The target was a cupin domain protein from the Bacteroidota/Chlorobiota group. Its site consisted of strands and adjoining loops, with nonpolar side chains lying among lysines and other polar residues.

Target sequence: MDTIQEKILPKLLLLDKKDQHKVLRVTGEAGMSMPEHISTKEAVVIIQEGEATFEIDHKNYNLKKDDVFIIPAGAKHKLDIQSNFQAVVIMDIDSQIEFIN

The binder was a nanobody (VHH), starting from this sequence: EVQLVESGGGLVQPGGSLRLSCAASGRAVSDIHMAWYRQAPGKGRELVAGISYINVIQYADSVKGRFTISRDNAKNTLYLQMNSLRPEDTAVYYCVADEDTSENYIRLPLIRYDYWGQGTLVTVSS

This is the structural model for those sequences.
Amino acid sequence: MDTIQEKILPKLLLLDKKDQHKVLRVTGEAGMSMPEHISTKEAVVIIQEGEATFEIDHKNYNLKKDDVFIIPAGAKHKLDIQSNFQAVVIMDIDSQIEFIN
Amino acid sequence: EVQLVESGGGLVQPGGSLRLSCAASGRAVSDIHMAWYRQAPGKGRELVAGISYINVIQYADSVKGRFTISRDNAKNTLYLQMNSLRPEDTAVYYCVADEDTSENYIRLPLIRYDYWGQGTLVTVSS
């Protein structure tokens, strides 16, 4: 199936979820971006491959393989993928991801 | 197989509030994608709000800031809190679910909801 979402947006996959935490994987190719969103609790991001620019509270961060970053609860952020990208995201089981627009 | 039963619809004045409930059985609400759709008279069905099994939440532009989707895992129930209601919110509201959690989209797709409740009518009228 070929949809606009599949061509423009990264993939978000659940790797595991337990009583307290869920672990997601974000994958994507250069030129893909994740639109501005928040998580209601902190999110730990671990870059496994590639490079992406994260905009968090109007500041840009270039993150690459082996970088670890914590996105504060409620902080508006978006992600622009620069090269073939994989990241693991760890968050509280009750954390909600809400797209702003 | 999932069964969904909506309740909480009724007649309310513009500016009022209403909370819809959707009691689910057959699957835990925390393990499936769920959403609210509505159908106004003479119109097609439209997504109002969705929540994925991983708590990705999406709202229709027309309800953002006024409606809140939530789940109560202990009661196995999906909710829609509707505030600041307007006459254009008048519709039959349907609770829907999709148990295929292989979905990897960031936004909830419209085409995958296999289970539908019978609907609850919301009328917003002065």

All structures and binding outcomes here were predicted by computation, and none came from an experiment. Each design was compared with the template, meaning the best design up to that point. Numbering is sequential along each chain and follows no antibody scheme.

## Design 1: position 54

I was changed to M at position 54 in CDR2, where the isoleucine lay against target L12, L14 and L24 and made a backbone hydrogen bond to K22. With methionine, predicted affinity fell, and the template stayed. No reliable pose emerged, but the branched isoleucine may have fitted these leucines better.

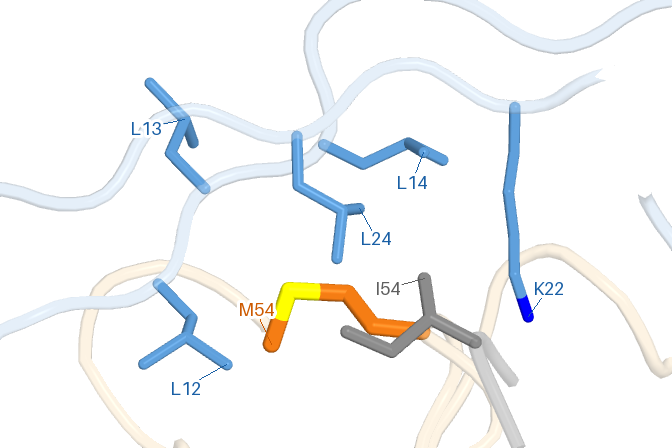
I to M at position 54, with the old side chain gray, the new one orange, and target residues including L12, L14 and L24 blue. Only one of the repeated predictions is pictured each time, with dashes for its possible hydrogen bonds; the text counts only contacts that most of the models share.

## Design 2: position 57

The replacement was I to N at position 57 in CDR2. The isoleucine rested on target Q96 and paired its backbone with I97. This binder was predicted to hold the target more loosely. Its placement was uncertain, though a small polar residue plausibly supported the backbone pairing less well.

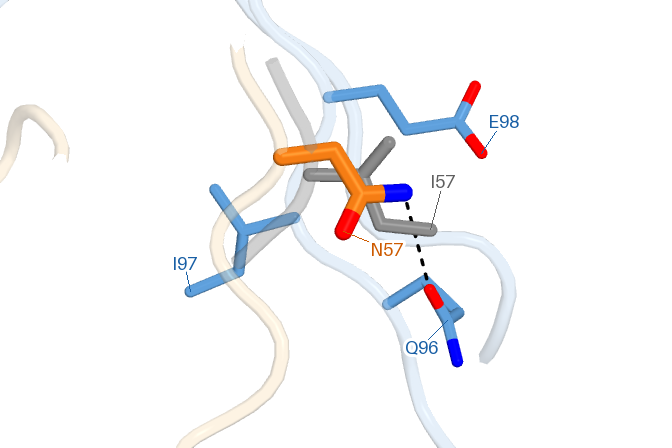
I to N at position 57, beside target Q96, I97 and E98.

## Design 3: position 55

This design had N to D at position 55 in CDR2. The asparagine hydrogen-bonded to the backbone of target S95, leaned on Q96 and paired backbones with I97. In short, binding was likely better, and this became the template.

The aspartate kept the Q96 and I97 contacts and formed a salt bridge with target K22, the probable source of the gain. Binder I106 and R107 gained packing on target L12 and L9 respectively, while binder I54 lost its bond to K22.

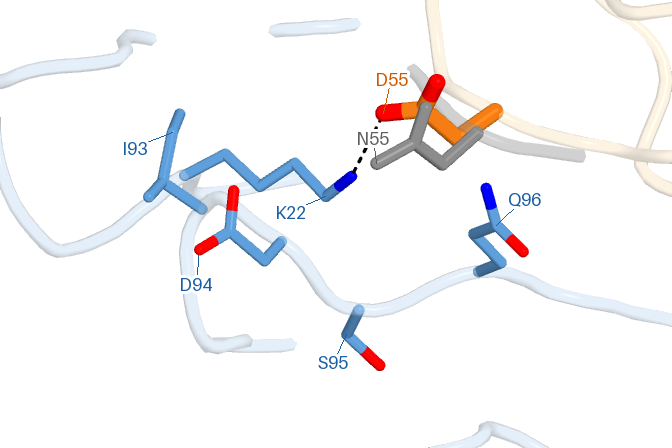
N to D at position 55, near target K22, S95 and Q96.

## Design 4: position 59

Y to N at position 59 replaced a CDR2 tyrosine that only grazed target E98. Predicted affinity held steady, so the template stayed. The asparagine made no lasting contact, while binder I57 settled against E98. The ring apparently contributed little.

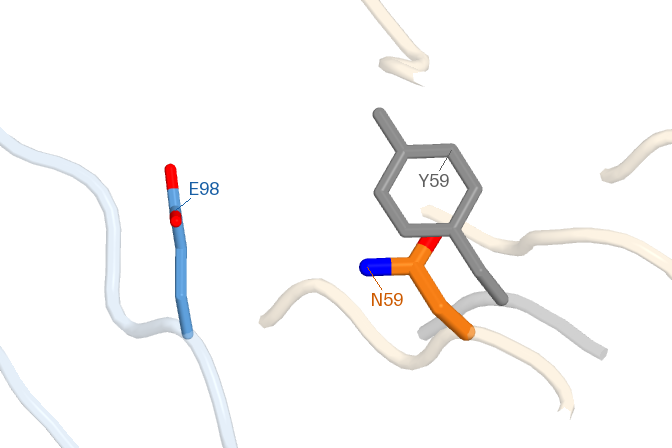
Y to N at position 59, with target E98.

## Design 5: positions 105 and 107

Two CDR3 replacements came together, Y to W at position 105 and R to I at position 107. The tyrosine lay on target E6, and the arginine hydrogen-bonded to Q5 and rested on L9. Modelled binding was much like the template's, and neither was kept. The tryptophan brushed Q5 and the isoleucine still met L9, suggesting that the lost contacts were dispensable or compensated.

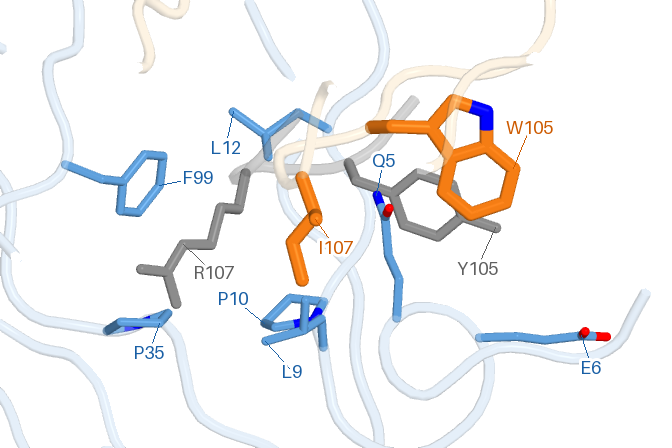
Y to W at position 105 and R to I at position 107, near target Q5, E6 and L9.

## Design 6: position 55

D to T at position 55 replaced the aspartate that bridged to target K22 and contacted Q96 and I97. The prediction was much worse binding, and aspartate stayed. There was no dependable pose, but a neutral, branched threonine could not have supplied the charge pairing.

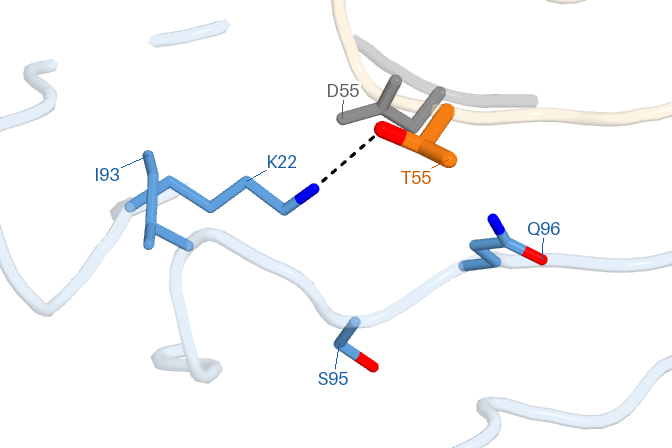
D to T at position 55, near target K22, S95 and Q96.

## Design 7: position 107

R to I at position 107 was made alone, replacing the arginine that touched target Q5 and L9. Computed affinity stayed about level, and the template was retained. Isoleucine preserved the L9 packing, so the hydrogen bond to Q5 seemed to matter little.

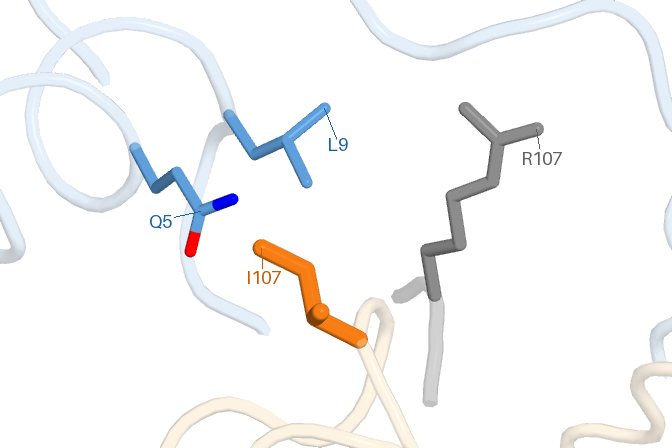
R to I at position 107 near target Q5 and L9, with the old binder overlaid on the new pose.

## Design 8: position 57

I to F at position 57 changed the residue lying along target Q96 and I97. The binder was expected to bind more loosely, and isoleucine stayed. Phenylalanine kept both contacts, but binder D55 lost its packing on target Q96, as did binder Y105 on target E6. The larger ring may have shifted the binder.

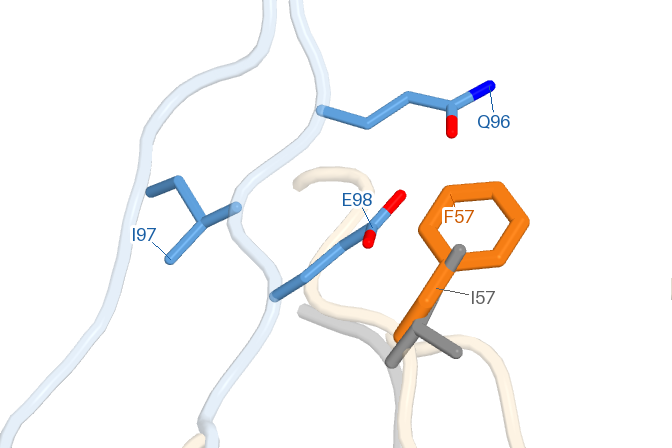
I to F at position 57, beside target Q96, I97 and E98.

## Design 9: positions 55 and 107

D to H at position 55 was combined with R to T at position 107. The aspartate had engaged target K22, Q96 and I97, and the arginine Q5 and L9. Binding was likely worse, so both were dropped. No trustworthy pose was obtained; losing the salt bridge was a plausible cause, but this design could not separate the two replacements.

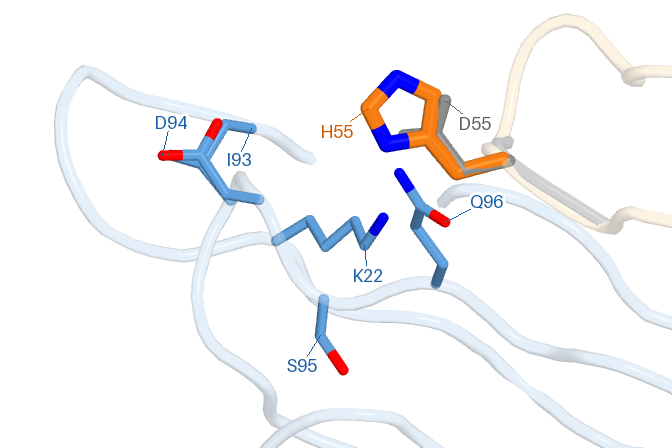
D to H at position 55, near target K22, S95 and Q96.

## Design 10: position 55

D to H at position 55 was then made alone, again replacing the partner of target K22. Predicted affinity fell sharply, and the template stayed. The pose was unresolved, but histidine, like threonine, lacked the negative charge. Contacts could not explain why the preceding pair suffered less.

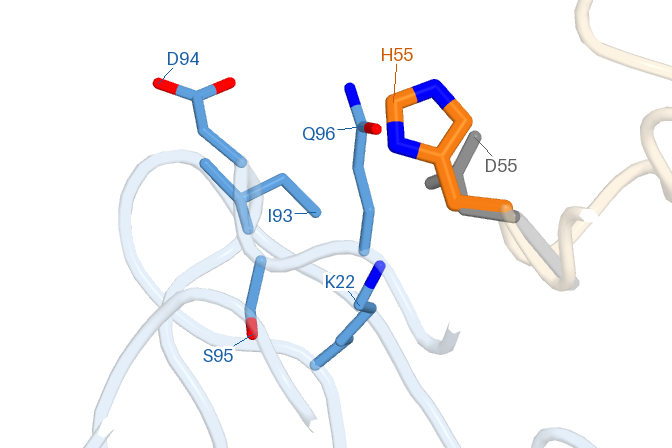
D to H at position 55, with target K22 and I93 through Q96.

## Design 11: position 104

N to G at position 104 altered a CDR3 residue that lay against target L12 and bonded to its backbone through both main chain and side chain. Modelled binding was tighter, and this became the template. Glycine kept only the main-chain bond, and binder Y105 came off target E6. Since contacts were only lost, the gain may have come from glycine's backbone freedom easing the loop into place.

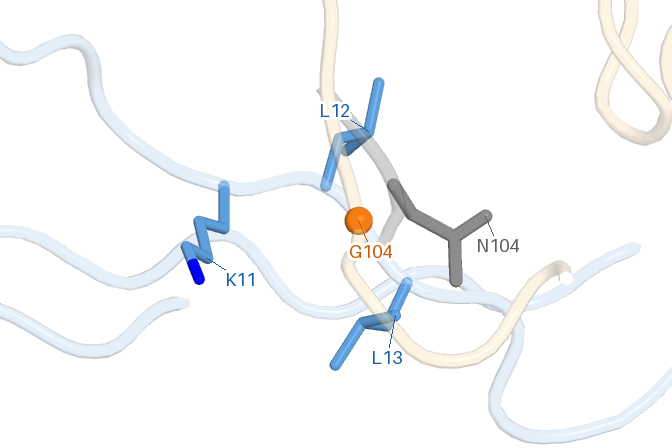
N to G at position 104, beside target K11, L12 and L13.

## Design 12: position 103

E to Y at position 103 replaced a CDR3 glutamate that held target K11 by a salt bridge and a backbone hydrogen bond. In brief, predicted binding was far worse, and glutamate stayed. The tyrosine lay on target M1 instead, and binder G104 lost its bond to target L12. The charge pair probably anchored this stretch of loop.

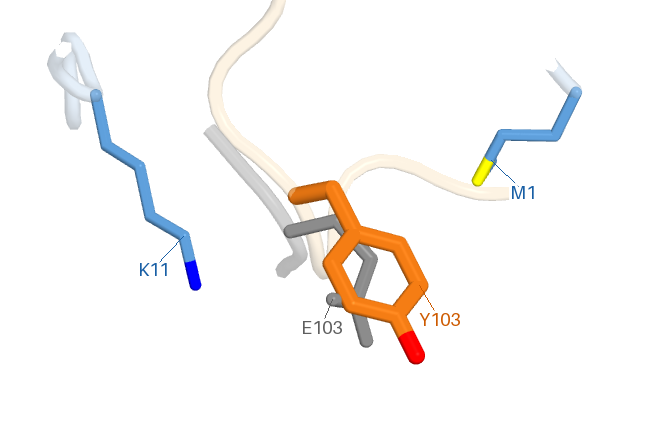
E to Y at position 103, with target M1 and K11.

## Design 13: position 106

I to V at position 106 shortened a CDR3 side chain seated among target L9, L12, M34 and F99. Computed affinity dropped, and isoleucine stayed. Valine reached only F99 and was presumably too small for this nonpolar cluster.

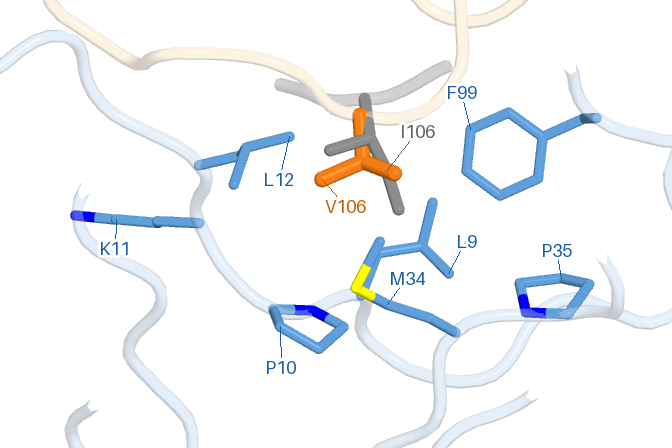
I to V at position 106, among target L9, L12, M34 and F99.

## Design 14: position 102

S to I at position 102 changed a CDR3 serine that skimmed target L13. The binder was predicted to bind far more loosely and was set aside. Isoleucine found no stable contact, and binder Y53 and K64 lost hydrogen bonds to the backbones of target L14 and I100 respectively. Its bulk may have distorted the loop and moved the binder.

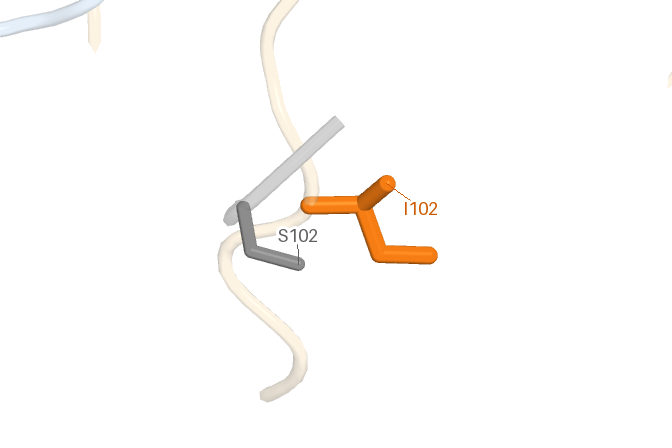
S to I at position 102, with no target residue near enough to draw.

## Design 15: position 58

Q to V at position 58 replaced a CDR2 glutamine in marginal contact with target F99. Worse binding was the expected result, and the template stayed. Valine had no regular partner on the target, a difference too small to explain the outcome.

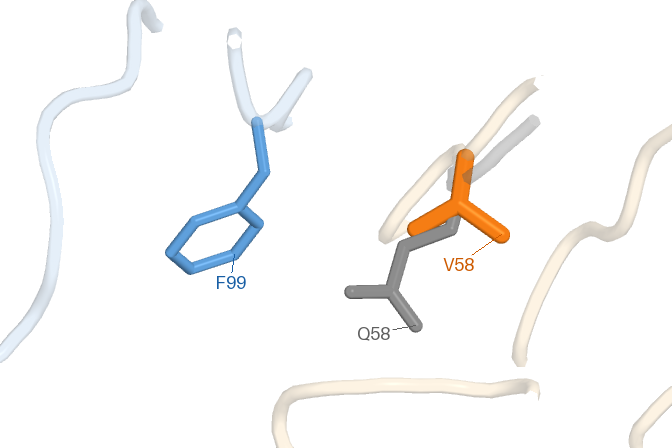
Q to V at position 58, with target F99.

## Design 16: positions 107 and 109

R to D at position 107 came with P to A at position 109, both in CDR3. The arginine rested on target L9, and the proline had no consistent contact. Predicted affinity rose, and both entered the template.

The aspartate only grazed L9, and the alanine found no steady partner. Binder Y105 gained a hydrogen bond to target E6, though binder E103 also drew near that like charge. Framework K64 traded its bond to target I100 for packing on N101. Altered loop shape or charge may have helped, but neither replacement could be credited alone.

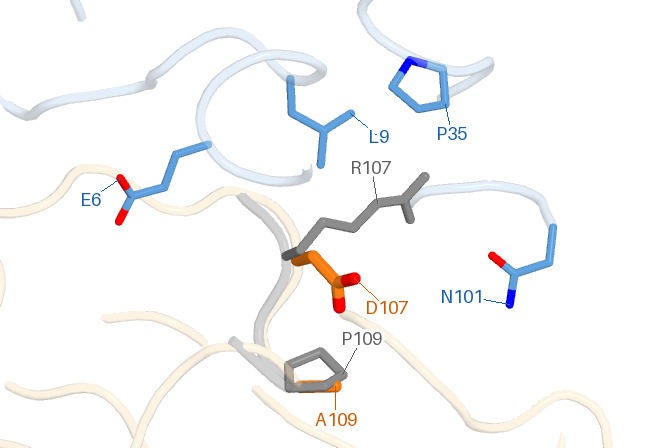
R to D at position 107 and P to A at position 109, with target E6, L9, P35 and N101.

## Design 17: position 58

Q to N at position 58 shortened a glutamine that had no steady target contact in this template. The binder was modelled as binding more tightly and became the template. Asparagine lightly touched target F99, and binder S30 lost a backbone hydrogen bond to target K17. These contacts did not account for the gain.

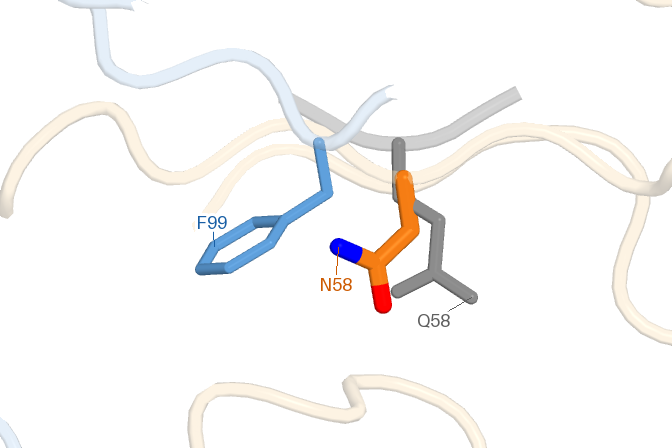
Q to N at position 58, with target F99.

## Design 18: positions 55 and 56

D to E at position 55 was paired with V to F at position 56 in CDR2. The aspartate contacted target K22, Q96 and I97, and the valine sat on I97 and F99. Binding was likely far worse, and neither was kept.

Glutamate gained a hydrogen bond to Q96 but lacked the K22 salt bridge, while phenylalanine additionally reached target L12 and L24. Binder I54 lost its bond to K22, and target K11 lost a backbone bond from binder E103 and packing from Y105. Either larger residue could have disturbed the fit.

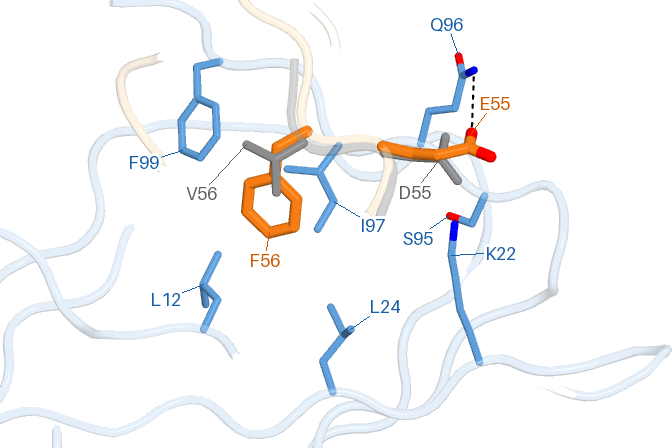
D to E at position 55 and V to F at position 56, near target L12, K22, L24, Q96 and F99.

## Design 19: position 58

N to M at position 58 replaced the asparagine that brushed target F99. Predicted affinity fell, and asparagine stayed. Methionine packed against F99, but binder I106 lost target L9, so the longer side chain may have disturbed that cluster.

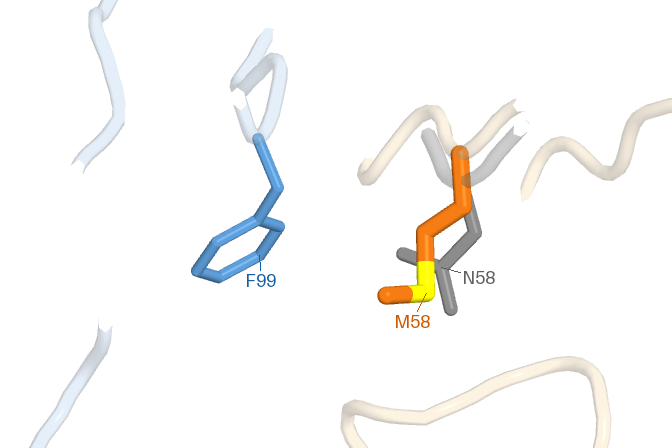
N to M at position 58, with target F99.

## Overall result

The best was design 17, with far better predicted binding than the start and a confidently modelled interface. It carried N to D at position 55, Q to N at position 58, N to G at position 104, R to D at position 107 and P to A at position 109.

Final sequence: EVQLVESGGGLVQPGGSLRLSCAASGRAVSDIHMAWYRQAPGKGRELVAGISYIDVINYADSVKGRFTISRDNAKNTLYLQMNSLRPEDTAVYYCVADEDTSEGYIDLALIRYDYWGQGTLVTVSS

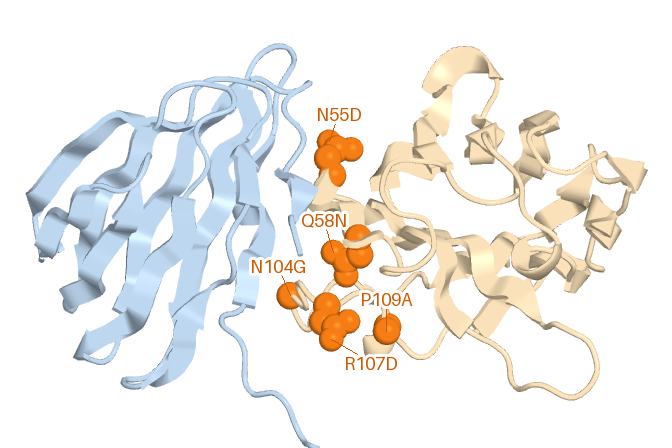
The whole final complex, with the target pale blue, the binder pale orange and side chains that differ from the start as orange spheres.

## What the predictions favored

CDR2 and CDR3 carried most of the interface. In CDR2, the predictions favored isoleucine at 54 against the target's leucines, aspartate at 55 opposite target K22, and V56 and I57 along the strand bearing target I97 and F99. Asparagine did best among the residues tried at 58. In CDR3, they favored a small serine at 102, glutamate at 103 for target K11, glycine at 104 against the backbone of target L12, and isoleucine at 106 in the nonpolar cluster. Binder D107 and A109 were favored as a pair.

The predictions argued against removing the binder's charges at 55 or 103, shortening 106, or adding bulk at 57, 58 or 102, or at 55 and 56 together. Extra packing was not rewarded when existing contacts were lost with it at 56 or 58.